Swaps in a minibinder against a Vibrio SET domain-containing protein

The target is a SET domain-containing protein from Vibrio, possibly a single domain of it.

Target sequence: MNTNICHIYKNEQLVDSAKICVNWVKGKGRAVIAKTNINKFELIEMSPTSEIPAAQIKLINNTDVFEHYFVNPECYLKTNSNTNEVGGYISFGLVSLCNHSKSPNAIVKWLHDEMGTWAELVALEAIKEGEEIEICYTNIDEYSNVDSFI

Starting binder sequence: PPQESDLDPTILLILAISELFEANNDGDEDAVAEIVAEFLEENRDNPEVQEYMREFIDFLREQSERDQ

Predicted complex (target, then binder):
């Protein structure tokens, strides 16, 4: 019997109370809302993901999943040197429901360990209880579209 | 259509932060230094953005020491 299972599984973030919830906002639909005050750079949520290899991205482009997956910016930025296709992730946390803002108060950080890839939602500034958590949809495929708005 | 060349500084900051998280996760200290140097030069006329980046780098350094 492995008596050290609990010792090996020491990620306290996996057992903590949620700092965020989903609520309905008129004109937006679902929105992710802070349940408590959140400090600048504080970890808001750590969620497991399922990786979508670059070779499989085209399989989801015409599905509802396309609206909820994340493109790995590191992978995309490296492939701008024309080396490889870009992969992505489906997160199984509330981060997948965050709305877009050009002035986001949170960002997704990626953590890779032996259990897989985790999406870590991190505050970019202090966030008050009741405020919406927003991220920037910096989809790499849409990076040049920011210029076209000008 | 005019040639409005400037990207939103907030968008540029977000992209740099994302790139720094990835480089730091890889332990690529040279990449982190290069990204910061390029960002500070590109934003040399925007001291609030530069101060935010310095604060963020301090945070990354502190977090790495705590996690080690």

Every structure and outcome here is a computed prediction, and none has been checked by experiment.

Trial 1. The binder takes Ile14→Met, Glu19→His, Glu55→Gln and Phe59→Val. In its first helix, Ile14 rests on target Pro104 and Leu124, and Glu19 on Leu77. In its third, Glu55 forms a salt bridge with target Lys40 and joins Phe59 against Phe41. In this variant, the predicted interaction is greatly weakened, and no reliable pose emerges. Both contacting helices change at once, so no single swap can be blamed.

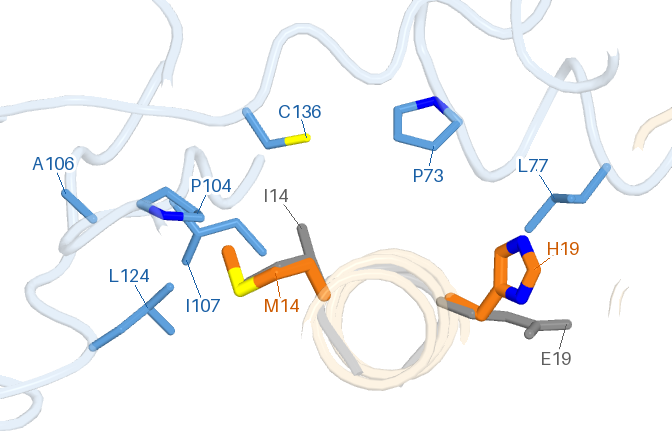
Ile14→Met and Glu19→His laid onto the earlier pose near target Leu77, Pro104 and Leu124, with old side chains gray, new ones orange and target residues blue. Throughout, dashed lines are the polar contacts of just the one model drawn; the description keeps to bonds found in a majority of the models.

Trial 2. The swaps are Pro2→Phe and Tyr52→Leu. Binder Pro2 has no lasting contact, while Tyr52 lies against target Phe41 and hydrogen-bonds to the Leu124 backbone. The variant is predicted to bind far more weakly than the working design, still the starting sequence. Its placement is uncertain. Leucine has neither ring nor hydroxyl, making position 52 the likelier cause.

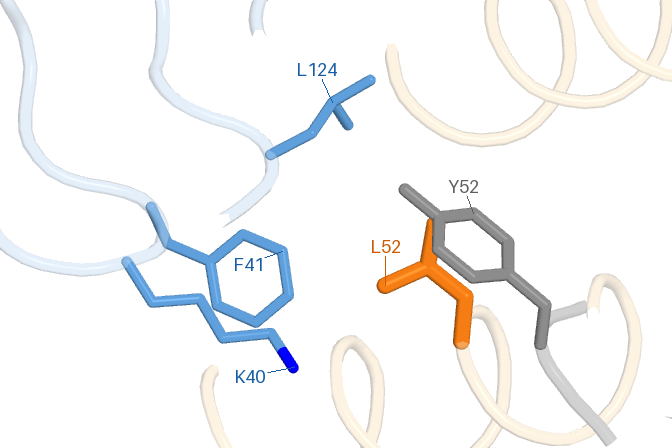
Tyr52→Leu with target Lys40, Phe41 and Leu124.

Trial 3. Pro2→Ile, Asp6→Met and Leu7→Tyr alter binder loop residues with no stable contacts, and Ile14→Gln alters the one on target Pro104 and Leu124. Owing to these swaps, the modelled complex weakens sharply and has no dependable arrangement. A polar amide probably suits that nonpolar patch poorly, though the loop swaps may contribute.

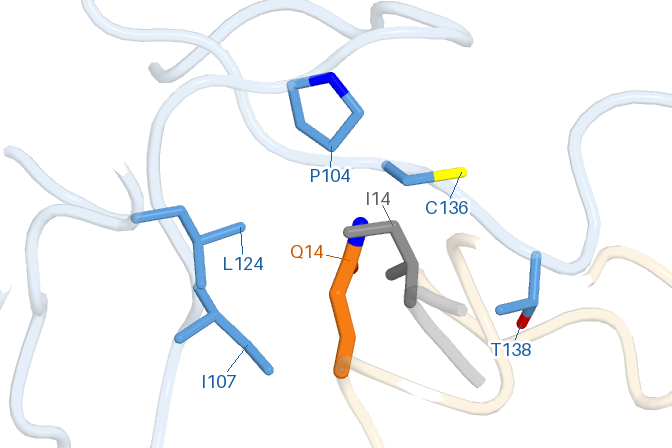
Ile14→Gln with target Pro104, Ile107 and Leu124.

Trial 4. The binder receives Phe21→His, Glu22→Asp and Glu55→His. Phe21 leans on target Lys109, Glu22 sits near the like-charged Glu74, and Glu55 pairs with Lys40. The swaps leave the predicted hold on the target far looser than the working design's, with no settled pose. Plausibly, they give up a nonpolar ring and a salt bridge while keeping the repulsion at position 22.

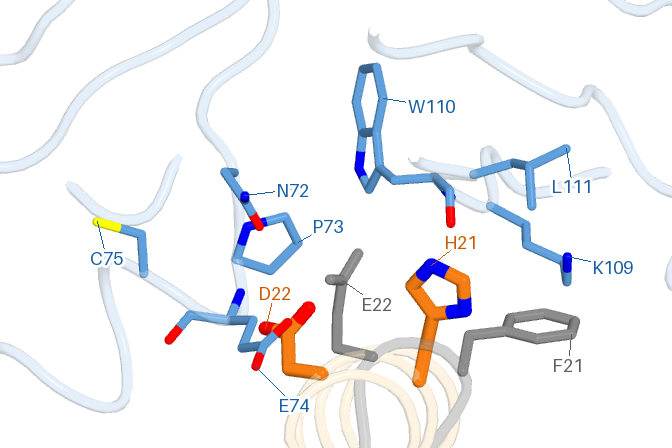
Glu22→Asp and Phe21→His laid onto the earlier pose near target Glu74 and Lys109.

Trial 5. The swaps are Glu19→Pro, Glu22→Ser, Glu55→Arg and Phe59→Tyr. The old residues sit, respectively, by target Leu77, by Glu74, on Lys40 and Phe41, and on Phe41. In this variant, the computed interaction is much weakened, and the binder cannot be placed with confidence. Proline may disrupt the first helix and arginine may repel Lys40, masking any relief from removing the charge at position 22.

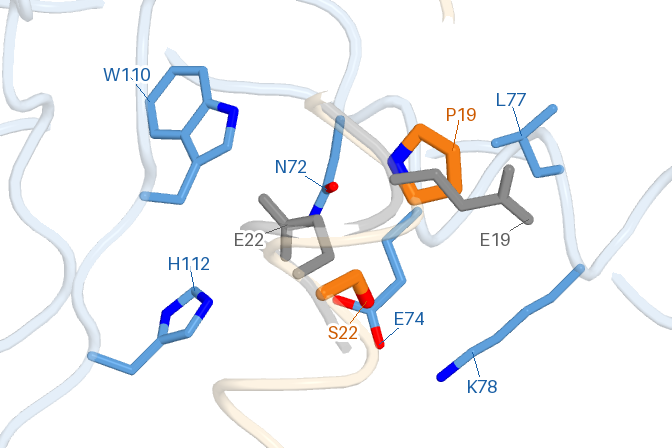
Glu22→Ser and Glu19→Pro laid onto the earlier pose near target Glu74 and Leu77.

Trial 6. The first helix takes Ile11→Phe, Ser18→Gln, Glu22→Ala and Asn25→Glu. Ile11 contacts target Lys102, Ser18 just grazes Pro73 and Ile107, Glu22 faces Glu74, and Asn25 hydrogen-bonds to the Trp110 backbone. The variant is expected to bind more strongly and becomes the working design. The pose shifts: Phe11 meets target Cys136, Gln18 settles against Pro73 and Ile107, Ala22 brushes Glu74, and Glu25 rests on Leu111. Fuller packing and less charge repulsion probably help, but their shares cannot be separated.

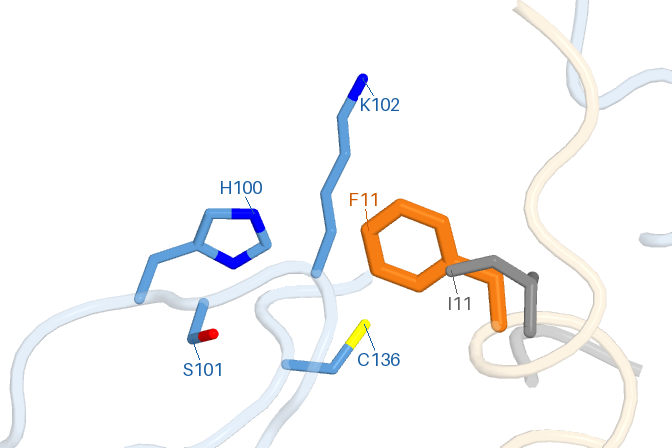
Ile11→Phe with target Lys102 and Cys136.

Trial 7. Leu7→Gln changes a binder loop residue without regular contacts, and Ile14→Val shortens a side chain now on target Pro104 and Ile107. With these swaps, the predicted complex stays about as strong as before, and the working design is kept. Val14 touches Pro104 and Cys136, Gln7 stays free, and binder Tyr52 loses its contact with target Lys40. Position 14 apparently tolerates a smaller branched, nonpolar residue.

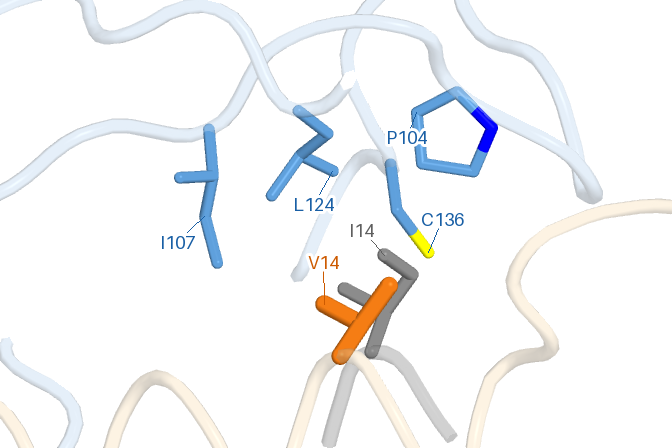
Ile14→Val with target Pro104, Ile107 and Cys136.

Trial 8. The swaps are Thr10→His, Leu15→Val and Phe56→Ser. Binder Thr10 skims target Lys102, Ser103 and Pro104, Leu15 contacts Thr138, and Phe56 lies on Phe41. Together the swaps leave the modelled hold much looser, without a trustworthy pose. Serine would strip nonpolar cover from Phe41, and valine is a weaker helix former than leucine, so either could matter.

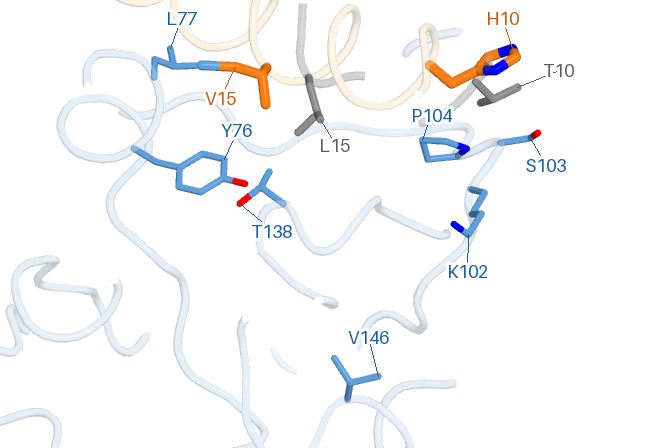
Leu15→Val and Thr10→His with target Lys102, Pro104 and Thr138.

Trial 9. The binder takes Asp8→Glu and Phe21→Trp. Asp8 lightly touches target Lys102, and Phe21 rests on Lys109. In this variant, the predicted interaction is greatly weakened. Yet Trp21 spreads over target Ile107, Lys109 and Val122, and binder Gln18 gains a hydrogen bond to the Val108 backbone, while Glu8 loses only a faint contact. The contacts do not explain the result.

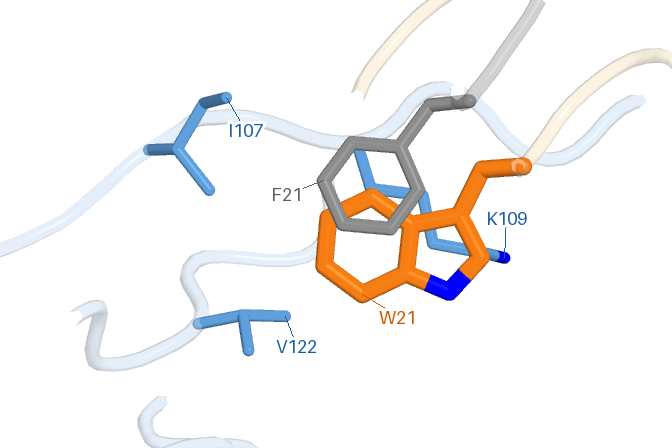
Phe21→Trp with target Ile107, Lys109 and Val122.

Trial 10. The swaps are Glu4→Arg, Glu19→Leu and Phe21→Tyr. Binder Glu4 has no persistent partner, Glu19 lies on target Leu77, and Phe21 on Lys109. The variant is predicted to bind more strongly, and it replaces the working design. Leu19 covers target Pro73, Tyr76 and Leu77, Tyr21 stays on Lys109, and Arg4 grazes Asn145. Binder Gln18 also hydrogen-bonds to the Val108 backbone. Trading a charge for leucine on a nonpolar patch is a plausible source of the gain, though it is not tested alone.

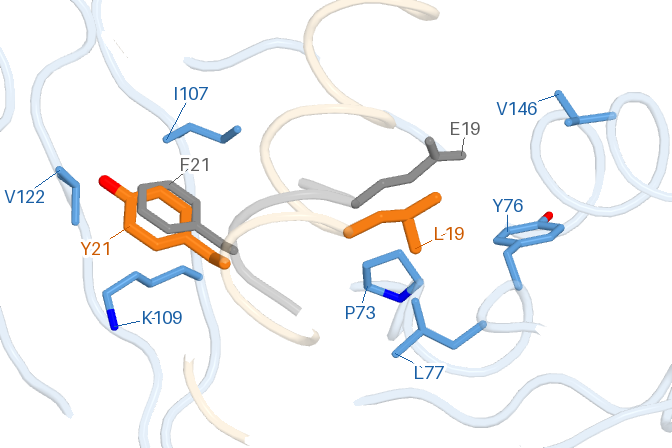
Glu19→Leu and Phe21→Tyr with target Pro73, Tyr76, Leu77 and Lys109.

Trial 11. The binder receives Glu25→Arg, Phe56→Met and Phe59→Ser. Glu25 now only brushes target Leu111, while both phenylalanines press on Phe41. Owing to these swaps, the computed complex weakens severely, and its geometry is uncertain. Removing both rings probably undermines the packing around Phe41, and an arginine near target Lys109 may add repulsion.

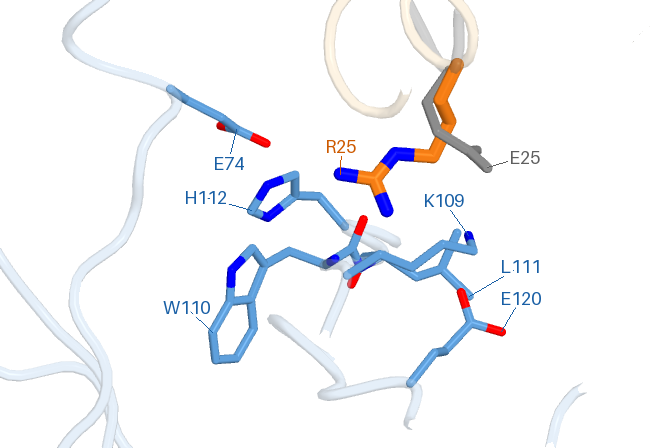
Glu25→Arg laid onto the earlier pose near target Lys109, Leu111 and Glu120.

Trial 12. The swaps are Phe11→Lys, Ile14→Glu, Glu25→Val and Phe59→Trp. Binder Phe11 now sits on target Thr138, Ile14 on Pro104 and Ile107, Glu25 at the edge of Leu111, and Phe59 on Phe41. The changes leave the predicted hold far looser, and no convincing pose forms. Charges at positions 11 and 14 would be costly to bury, which may obscure any effect of the larger ring at 59.

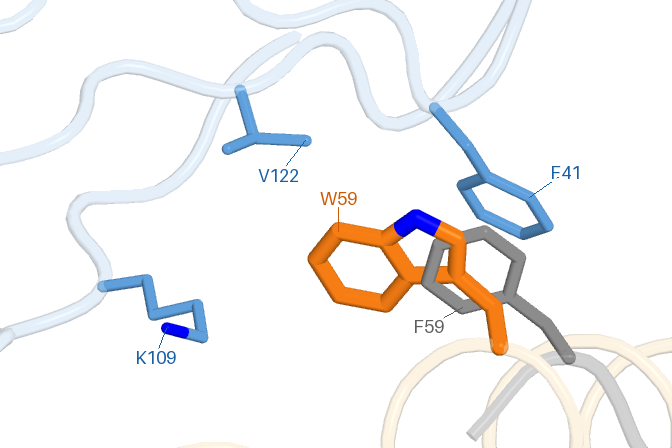
Phe59→Trp with target Phe41, Lys109 and Val122.

Trial 13. The binder takes Arg4→Asp, Tyr21→Ala and Glu25→Phe. Tyr21 lies along target Lys109, while Arg4 and Glu25 make glancing contacts with Asn145 and Leu111. In this variant, the modelled interaction is weakened. Ala21 scarcely reaches Lys109, Phe25 meets His112, and Asp4 has no regular partner. The pose shifts, bringing binder Thr10, Phe11 and Leu15 onto target Ser103, Lys102 and Thr138. Phe11 leaves Thr138, Ile14 leaves Ile107, and Gln18 leaves Pro73. The ring at 21 may help keep the helix seated.

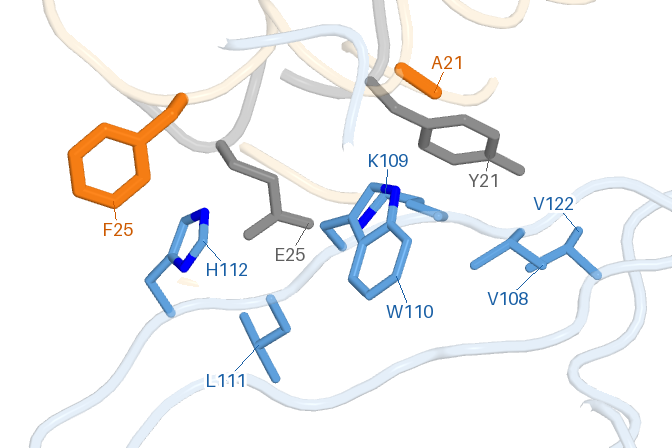
Glu25→Phe and Tyr21→Ala with target Lys109, Leu111 and His112.

Trial 14. The swaps are Phe11→Met and Ile35→Gln. Binder Phe11 contacts target Thr138, and Ile35, in the second helix, just reaches Leu77. The variant is expected to bind far more weakly than the working design, and its position is unresolved. Flexible methionine may replace the ring poorly, or glutamine may disturb packing between the binder's own helices.

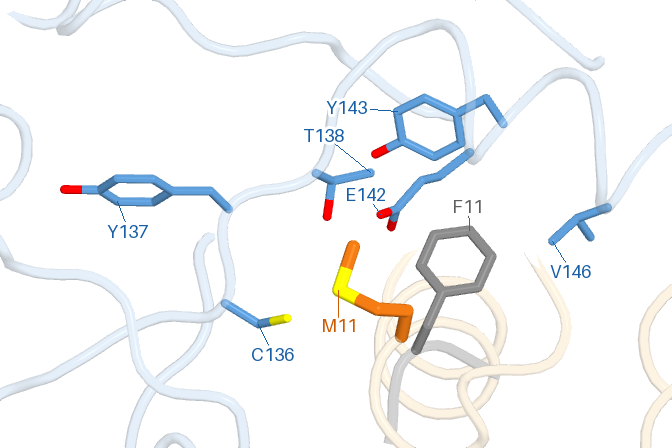
Phe11→Met with target Cys136, Thr138 and Glu142.

Trial 15. The binder receives Ile14→Leu and Ser64→Arg. Ile14 touches target Pro104 and Ile107, while Ser64, in the third helix, has no consistent contact. Owing to the pair, the predicted complex strengthens, and this becomes the working design. Leu14 keeps both partners and adds Cys136, and binder Tyr21 now reaches target Val122. Arg64 stays off the interface, so a better fit of leucine is the likelier explanation, though an indirect effect of arginine remains possible.

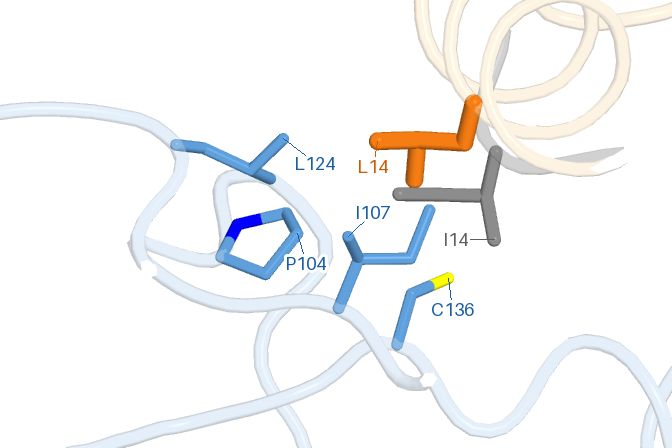
Ile14→Leu with target Pro104, Ile107 and Cys136.

Trial 16. The swaps are Leu19→Trp, Asp26→Asn and Glu55→Gln. Binder Leu19 rests on target Pro73 and Leu77, Asp26 now has no stable partner, and Glu55 touches Phe41 and pairs with Lys40. The swaps leave the computed hold looser. Trp19 keeps leucine's partners, hydrogen-bonds to the Pro73 backbone and reaches Val146 and Ile150, and binder Leu12 and Leu15 also meet Val146. Asn26 stays free, and Gln55 keeps only a hydrogen bond to Lys40. Losing the salt bridge and packing at 55 may outweigh the added contacts.

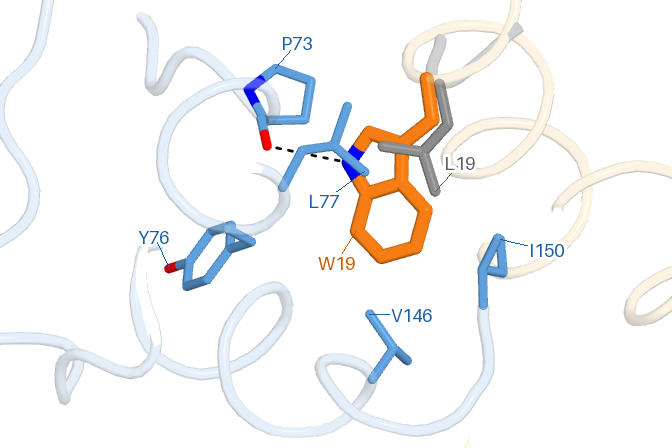
Leu19→Trp with target Pro73, Leu77, Val146 and Ile150.

Trial 17. The binder takes Asp26→Leu, Tyr52→Asp and Glu55→Asp. Asp26 is unengaged, whereas Tyr52 and Glu55 both lie against target Lys40 and Phe41, bonding to the Leu124 backbone and Lys40 respectively. In this variant, the predicted interaction is greatly weakened, with no reliable docking. Aspartate is probably too short and polar to replace tyrosine, and at 55 it keeps the charge but may lack the reach.

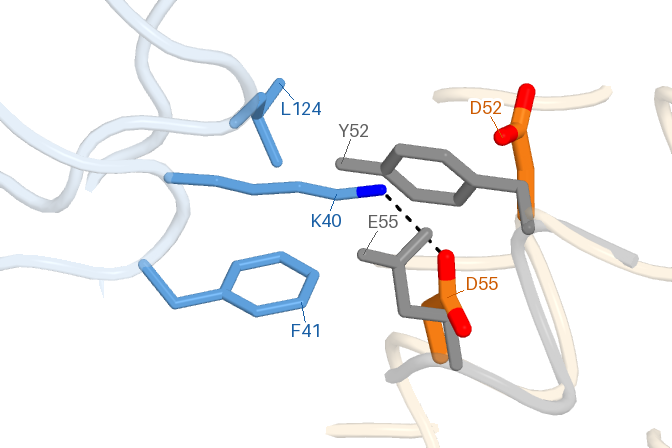
Glu55→Asp and Tyr52→Asp with target Lys40, Phe41 and Leu124.

Trial 18. The swaps are Leu7→Ile and Phe56→Ile. Binder Leu7 has no lasting contact, and Phe56 lies on target Phe41. The variant is predicted to bind more weakly than the working design. Ile7 stays free and Ile56 still touches Phe41, but binder Glu55 no longer packs against target Lys40. Nonpolar character alone seems insufficient at 56, where a flat ring may better support its neighbors.

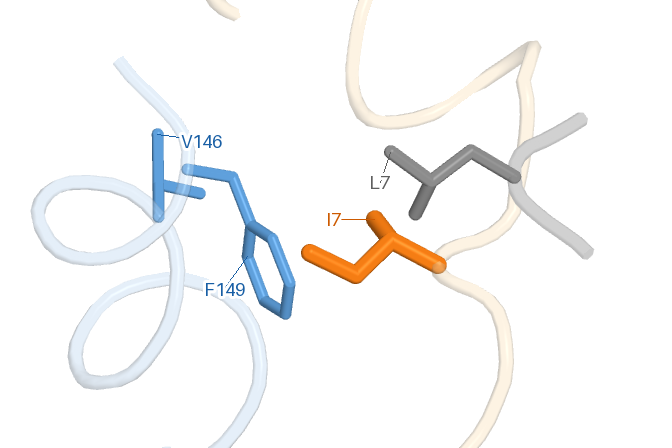
Leu7→Ile with target Val146 and Phe149.

Trial 19. The binder receives Gln18→Met and Ala22→Glu. Gln18 lies on target Pro73 and Ile107 and hydrogen-bonds to the Val108 backbone, while Ala22 sits against Glu74. Owing to these swaps, the modelled complex weakens sharply. The pose shifts, Met18 retains only Pro73, and Glu22 just grazes Leu77 and Trp110. Binder Tyr21 loses target Val122, and Tyr52 loses Lys40. Methionine cannot supply the amide's hydrogen bond, and glutamate is probably pushed away by Glu74.

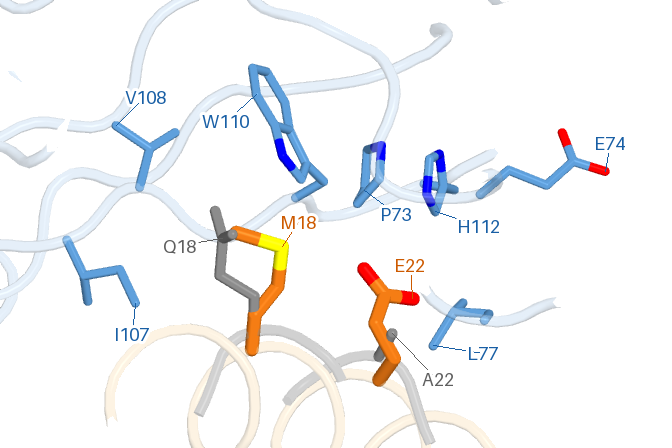
Gln18→Met and Ala22→Glu with target Pro73, Glu74, Ile107 and Val108.

The best design is the one from trial 15, which also carries the swaps of trials 6 and 10. It is predicted to bind far better than the starting sequence, with a confidently modelled interface.

Final binder sequence: PPQRSDLDPTFLLLLAIQLLYAANEDGDEDAVAEIVAEFLEENRDNPEVQEYMREFIDFLREQRERDQ

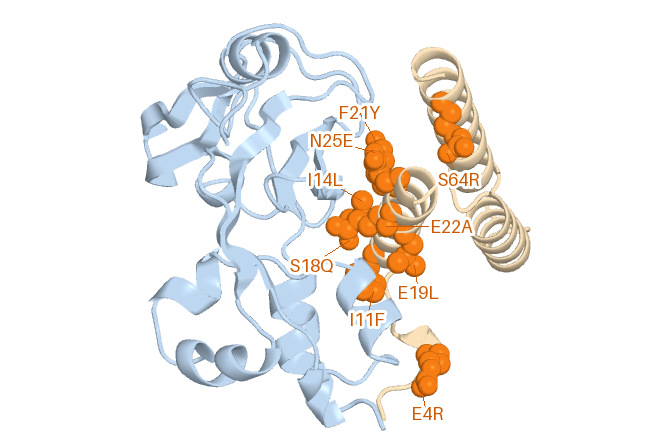
The final complex, with the target pale blue, the binder pale orange and side chains that differ from the start as orange spheres.

Along the binder's first helix, the predictions favor mostly nonpolar side chains: Phe11 on target Thr138, Leu14 on Pro104, Ile107 and Cys136, Ile17 on Ile107, and Leu19 on Pro73 and Leu77. Position 18 suits glutamine, which both packs and hydrogen-bonds to the target's Val108 backbone. Position 21 suits a tyrosine-sized ring on Lys109 and Val122, and position 22 suits a small, uncharged alanine beside Glu74. Binder Glu25 ends in a salt bridge with target Lys109, though it also lies near the like-charged Glu120.

On the third helix, the predictions favor keeping Tyr52, Phe56 and Phe59 around target Phe41, with Tyr52 bonded to the Leu124 backbone and Glu55 paired with Lys40. Every variant that alters this group is predicted to fare worse.

The predictions argue against polar or charged residues at binder position 14, an acid at 22 and proline within the first helix. They also caution against choosing bulk for its own sake, since the variants with tryptophan at 19 or 21 add contacts yet are predicted to bind more weakly. Because every trial combines swaps, these preferences are inferences from groups of changes.